A nanobody against a putative pre-16S rRNA nuclease

How does a binder hold a surface where greasy side chains lie among charged and polar ones? That is the problem posed by this site on a putative pre-16S rRNA nuclease from Bacteroidota. Burying nonpolar surface is generally favorable, but any polar group buried with it loses its water and needs a new partner.

The target, possibly one domain of the full protein: MTGGRTIGIDFGTKRVGLAIADPLNLFSQPVGTYSPDEVVDVLKRLKADEGLALIVIGWPFEEDGSEGKATERVQNYLNRLANLFPKTRFVKHDERYTTHQARELIKAGSKPSLKKSGRGRVDTAAACIILQEYLEDAY

The starting nanobody: QVQLQESGGGLVQAGGSLRLSCKASGITFKSSTFTWYRQAPGKERELVALISLRGRTHTVDSVKGRFTISRDNVQNTVYLEMNNLKPEDTAVYYCNAFDYVSLEEYWGQGTQVTVSS

Here is the predicted structure of the unmutated complex.
Amino acid sequence: MTGGRTIGIDFGTKRVGLAIADPLNLFSQPVGTYSPDEVVDVLKRLKADEGLALIVIGWPFEEDGSEGKATERVQNYLNRLANLFPKTRFVKHDERYTTHQARELIKAGSKPSLKKSGRGRVDTAAACIILQEYLEDAY
Amino acid sequence: QVQLQESGGGLVQAGGSLRLSCKASGITFKSSTFTWYRQAPGKERELVALISLRGRTHTVDSVKGRFTISRDNVQNTVYLEMNNLKPEDTAVYYCNAFDYVSLEEYWGQGTQVTVSS
Repeated sequence: MTGGRTIGIDFGTKRVGLAIADPLNLFSQPVGTYSPDEVVDVLKRLKADEGLALIVIGWPFEEDGSEGKATERVQNYLNRLANLFPKTRFVKHDERYTTHQARELIKAGSKPSLKKSGRGRVDTAAACIILQEYLEDAY
Repeated sequence: QVQLQESGGGLVQAGGSLRLSCKASGITFKSSTFTWYRQAPGKERELVALISLRGRTHTVDSVKGRFTISRDNVQNTVYLEMNNLKPEDTAVYYCNAFDYVSLEEYWGQGTQVTVSS
């Protein structure tokens, strides 16, 4: 992939996890957890510094593969990002069982004294898994 | 306590084969990516091969077709099978893991591979 970096997003209305692929698109790396508005600033800086070629966003399908309120909320955020980054490509990544597994593993291992950073770690780890799965499927 | 323990290095003649092992403990093995790096004397460390969460592999062009990375999720072990070894492959080989549950990177101590002409 030329023309910039590939980003993974685990969207939530209050917290958004971000991950970035290495320049060779081999593995995902953690970036952090941000509010939906803070993510815009992070992405603008990344675009200016290295380019922003592709955003892979987790897509929370219902169990039966249909769409609902969760996918509607992600679609609204995707539309906002697409308006701000009109040259960036967007890909929806099915998160029905891998992202859920990541969240459960991290919650089970979280310590009470790290609850804020633990929640941030969950969202960042989910974004990493979303992006890593996309990279495995695409390449 | 996390440990990555490499083994299988040694001295081999050009054209020979070795299999390196990296036994991992204390990490979430199935949720980790693993990478073999090598560092030759006087050179910077370089990526050799990686294996992802679901077993997708990548090897660098200089070893493609000669080296194969694999993982055994039952034995918590990653392998690097090295065939048709060349003197240029002489290096210390390091196992590296990135654990997506902890968001931490871990390194093994390295194992020496020496290929004589």

Residues are numbered sequentially along each chain, not by an antibody scheme. The site is mostly helical, with strand residues S28 and P30 and loop residues such as L26 and F27 alongside. All structures and outcomes here are computed by a prediction model, and nothing has been measured in the lab. Each mutant is compared with the baseline, the leading design at that point, which is initially the starting nanobody.

What does the swap V101K do in the binder's CDR3?

Result: It is predicted to be deleterious. V101 rests against target L105 and I106, and with lysine the model cannot place the binder reliably. A charged group is plausibly a poor match for these aliphatic neighbors. The baseline stays.

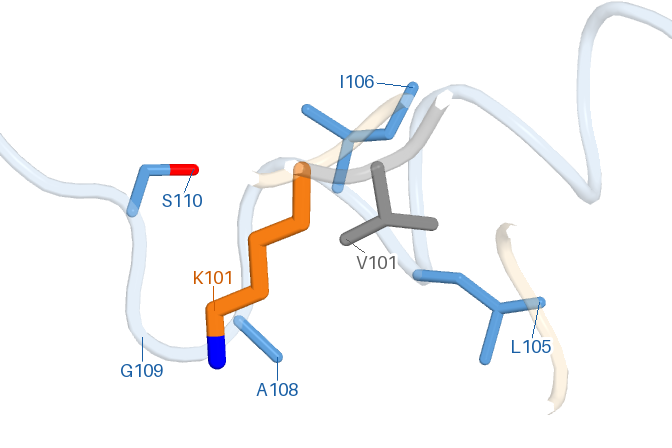
V101K near target L105 and I106, with the old side chain in gray, the new one in orange and target residues in blue. Here and below, any dashes link polar atoms that lie close in one sampled model; the description keeps to bonds found in a majority of the models.

How does F98S+Y100E, also in CDR3, fare?

Result: This mutant is less likely to bind, by the model. In the baseline, binder F98 lies on target P30, while binder Y100 touches C128, I129 and Q132 and hydrogen bonds to S28 and Q132. The mutant has no dependable docked structure. Trading aromatic rings for a small alcohol and an acid probably costs nonpolar burial, but the blame cannot be divided. Neither swap is kept.

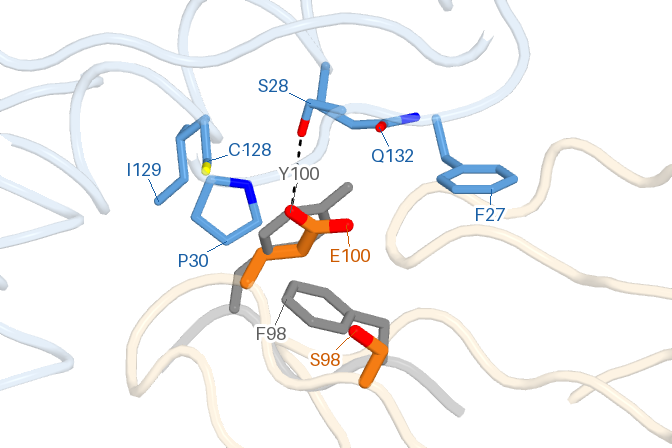
F98S+Y100E with target S28, P30, C128, I129 and Q132.

What follows from L53N+Y100H, in CDR2 and CDR3?

Result: The pair is predicted to diminish binding sharply. Binder L53 normally leans on target Q132, as Y100 does, and its backbone hydrogen bonds to E136. The mutant's placement is too uncertain to read contacts from. Both replacements are more polar, which may weaken the cover around Q132, though this mutant cannot separate their effects. Both are dropped.

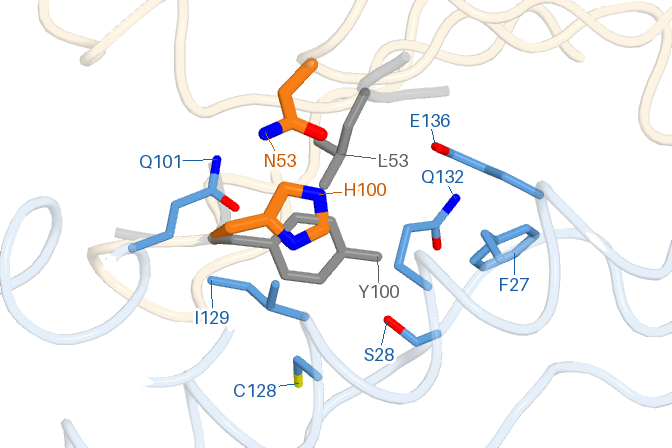
L53N+Y100H with target S28, I129, Q132 and E136.

What is the effect of S31F in CDR1?

Result: It is expected to enhance affinity greatly. Serine only grazes target L105, whereas phenylalanine settles against A102, L105 and I129. The ring appears to cover a hydrophobic patch on the helices that serine leaves mostly unused. Binder K30 also gains a hydrogen bond to target Q101, while binder S52 and R54 lose packing against E136 and E133, respectively. S31F enters the baseline.

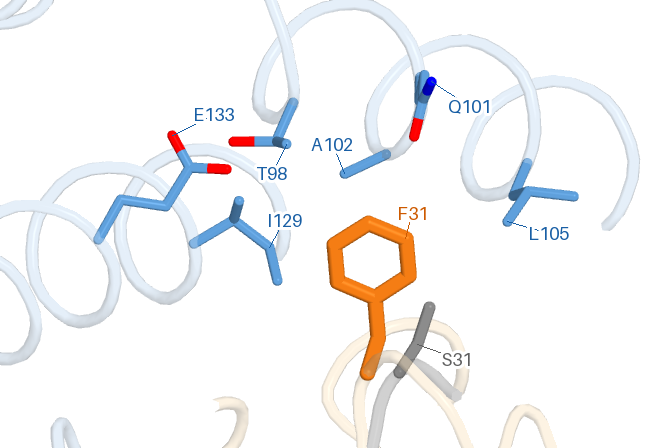
S31F with target Q101, A102, L105 and I129.

How does Y100H fare as a single swap?

Result: It is predicted to be very damaging. Histidine still touches target I129 and Q132, but loses tyrosine's hydrogen bonds to S28 and Q132 and its packing with S28 and C128. Binder L103 picks up C128, and binder L50 leaves target L26. One reading is that a polar ring sits against nonpolar surface with no partner to compensate. Y100 stays.

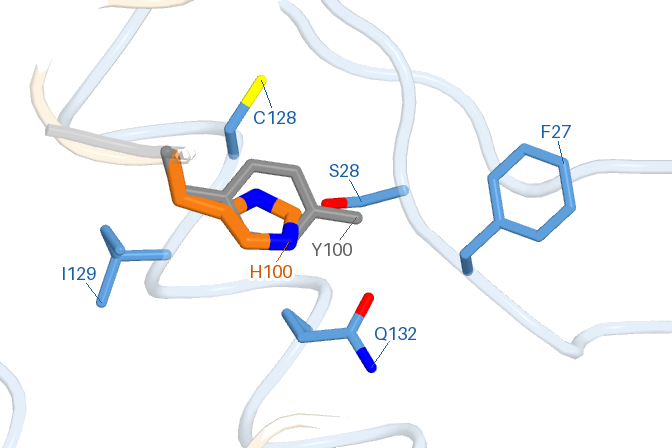
Y100H with target S28, C128, I129 and Q132.

And Y100N, at the same position?

Result: Asparagine is expected to reduce affinity. It keeps a hydrogen bond to target S28 and contact with I129, but no longer engages C128 or Q132. New contacts from binder L53 to E136 and binder L103 to C128 do not make up the difference. A hydrogen bond from a small polar side chain seems insufficient here, and the baseline is unchanged.

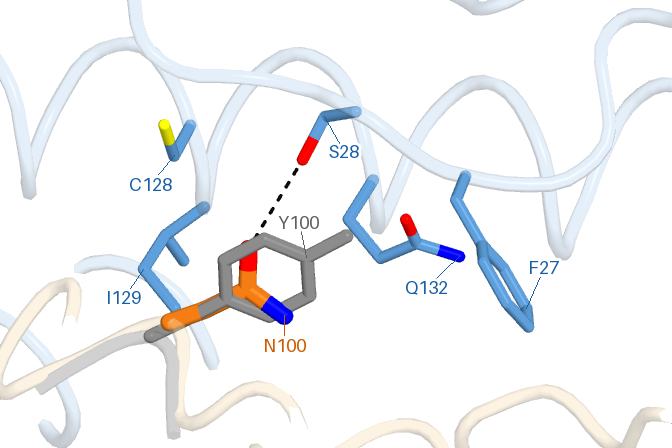
Y100N with target S28, C128, I129 and Q132.

What happens with R56H in CDR2?

Result: The swap is predicted to be deleterious. Arginine lies along target Y139, while histidine touches E136 instead. The shorter, mostly uncharged side chain may lack the reach for the terminal tyrosine and attract this acidic edge less. R56 is retained.

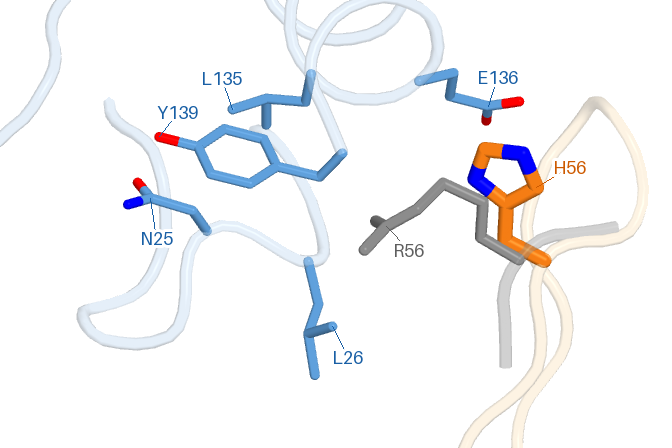
R56H with target E136 and Y139.

What does T33I do in CDR1?

Result: It is predicted to be beneficial. Both residues touch target F27, so a change of partner does not explain the gain. Isoleucine replaces a hydroxyl with more hydrocarbon, which plausibly suits the aromatic ring better. T33I joins S31F in the baseline.

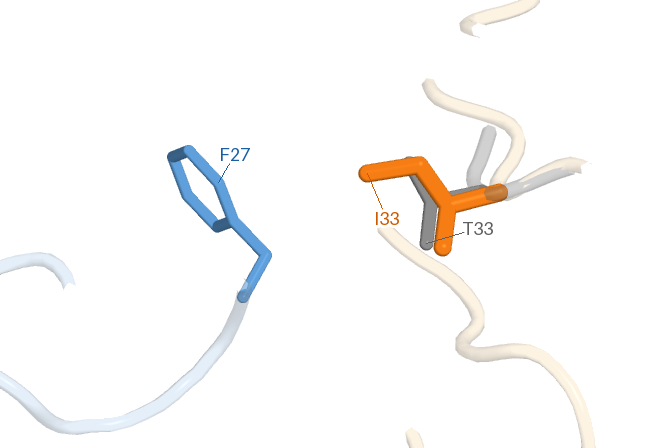
T33I beside target F27.

How does S52T+G55S in CDR2 compare?

Result: This mutant is more likely to bind, by the model. Threonine preserves serine's hydrogen bond to target E136, and position 55 only brushes E136 before and after. The contacts leave the gain unexplained. Both swaps could restrict the loop's flexibility, but neither can be credited alone. They are carried forward together.

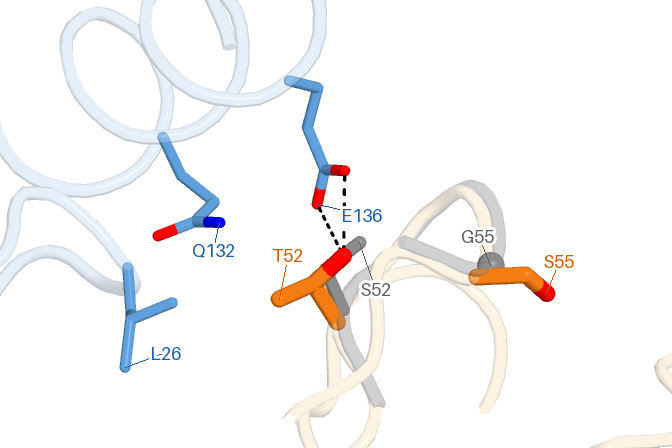
S52T+G55S with target L26, Q132 and E136.

What comes of F31V in CDR1?

Result: Valine is predicted to diminish binding. Of phenylalanine's target partners A102, L105 and I129, it keeps only I129, and the hydrogen bond from binder K30 to Q101 disappears. Being hydrophobic is apparently not enough, since the side chain must also span the patch. F31 stays.

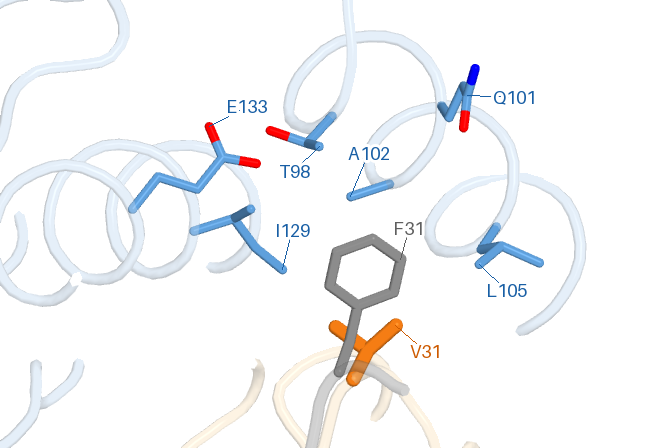
F31V with target Q101, A102, L105 and I129.

What about F31W+L103F, in CDR1 and CDR3?

Result: Together they are expected to reduce affinity. Tryptophan keeps target A102 and I129 and reaches T98 and E133, but gives up L105. At binder position 103, phenylalanine keeps T124 and A125 and exchanges R121 for P30 and C128. Meanwhile binder F98 loses P30, and Y100 loses its packing with S28. The larger rings may crowd out existing contacts, though either could be responsible. Neither is adopted.

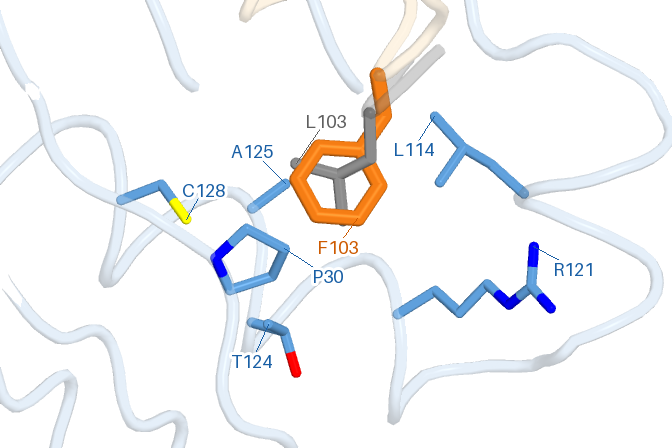
L103F with target P30, R121, T124, A125 and C128.

What does Y100L do in CDR3?

Result: It is predicted to be neutral. Leucine touches target I129 and Q132 but forfeits tyrosine's hydrogen bonds and its packing with S28 and C128. Histidine has the same partners as leucine and fares badly against its own baseline, so the lost hydrogen bonds are unlikely to be the whole explanation there. Taken with asparagine, this suggests that the position chiefly needs hydrophobic bulk. The baseline keeps Y100.

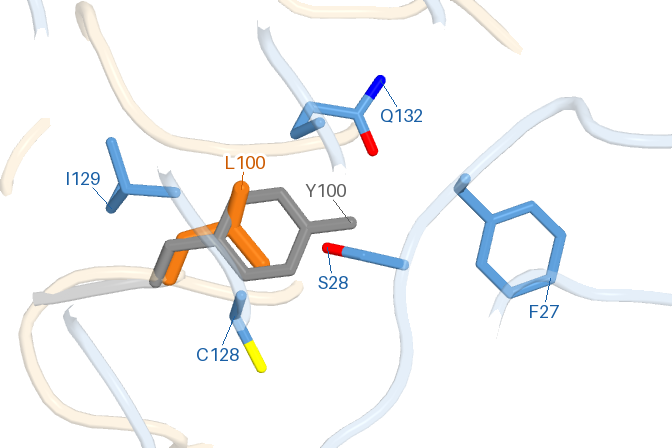
Y100L with target S28, C128, I129 and Q132.

How does F31P+I33V in CDR1 turn out?

Result: The mutant is much less likely to bind, by the model. Proline leaves target A102 and I129 and scarcely reaches L105, valine has no consistent contact with F27, and binder K30 loses its bond to Q101. Both hydrophobic contacts shrink at once, and proline may also distort the loop, so the individual costs are unknown. F31 and I33 stay.

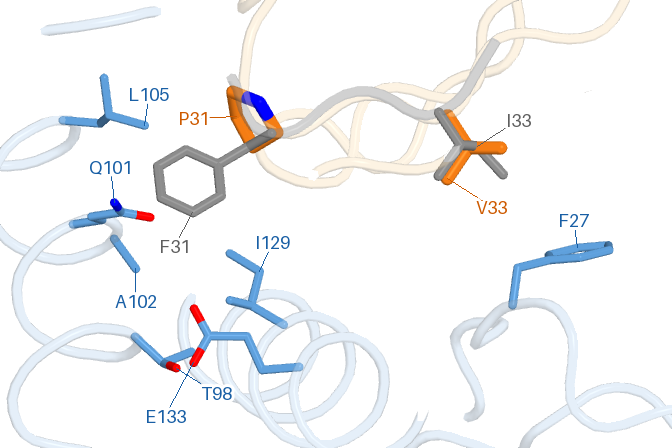
F31P+I33V with target F27, A102, L105 and I129.

What is the effect of S102V in CDR3?

Result: It is predicted to be tolerated, with no clear change. Serine hydrogen bonds to target R121 through its backbone, whereas valine only skims that residue. The bond seems to contribute little, or its loss is offset in a way the contacts do not show. S102 is retained.

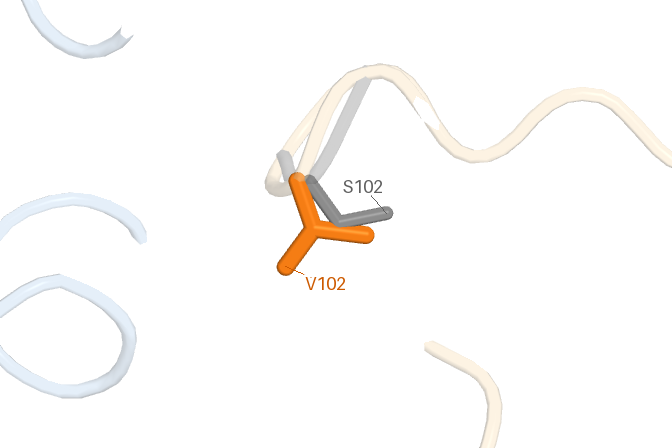
S102V, with no target residue close enough to be drawn.

What happens with I33M in CDR1?

Result: Predicted binding stays about the same. Methionine maintains the contact with target F27. Elsewhere, binder F31 gains T98 and binder R56 hydrogen bonds to the backbone of L26, while Y100 loses packing with Q132. Either of these sizeable nonpolar side chains seems able to serve F27, and the baseline keeps I33.

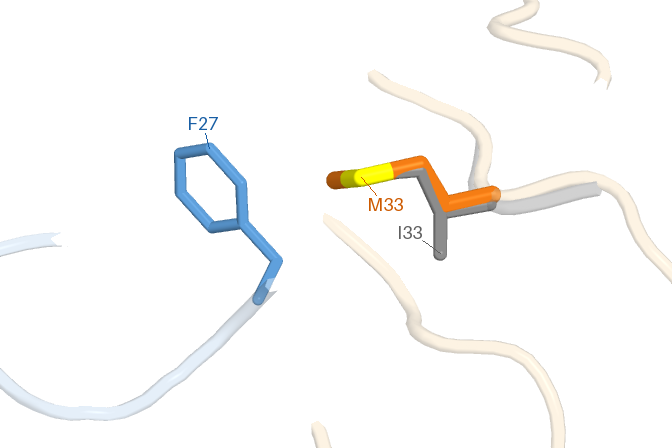
I33M beside target F27.

The best design overall is therefore S31F+T33I+S52T+G55S. It is predicted to bind far better than the starting nanobody, and its interface is modelled with confidence.

Its sequence: QVQLQESGGGLVQAGGSLRLSCKASGITFKFSIFTWYRQAPGKERELVALITLRSRTHTVDSVKGRFTISRDNVQNTVYLEMNNLKPEDTAVYYCNAFDYVSLEEYWGQGTQVTVSS

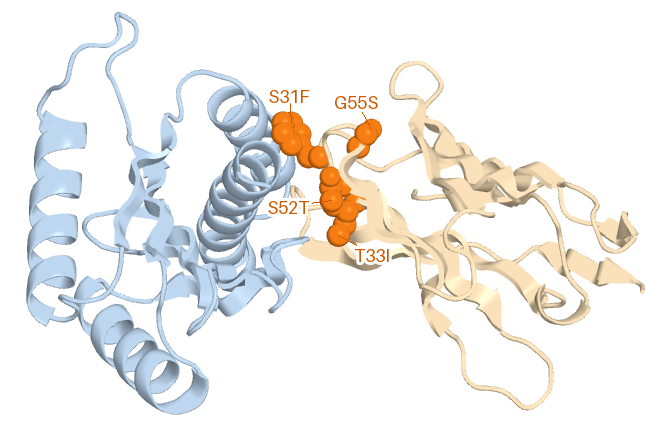
The final complex, with the target in pale blue, the binder in pale orange and the side chains that differ from the start as orange spheres.

For this target, the predictions favor well-sized hydrophobic side chains on the nonpolar patches. Binder position 31 does best with phenylalanine across target A102, L105 and I129, and position 33 with isoleucine or methionine against F27. Position 100 takes tyrosine or leucine beside I129 and Q132. V101 on target L105 and I106 is worth keeping. So, on weaker evidence, are L53 on Q132, F98 on P30 and L103 on R121, T124 and A125, which are changed only in pairs.

Around these patches, the model favors polar partners. Binder T52, introduced with S55, hydrogen bonds to target E136, and binder K30 to Q101. In the final model, binder R54 forms a salt bridge with D137, and binder R56 lies against L26 and Y139 while bonding to the backbone of N25 and L135. Position 102 accepts serine or valine.

The predictions argue against lysine at binder position 101, histidine or asparagine at 100, histidine at 56, small side chains at 31, and enlarging 31 and 103 together.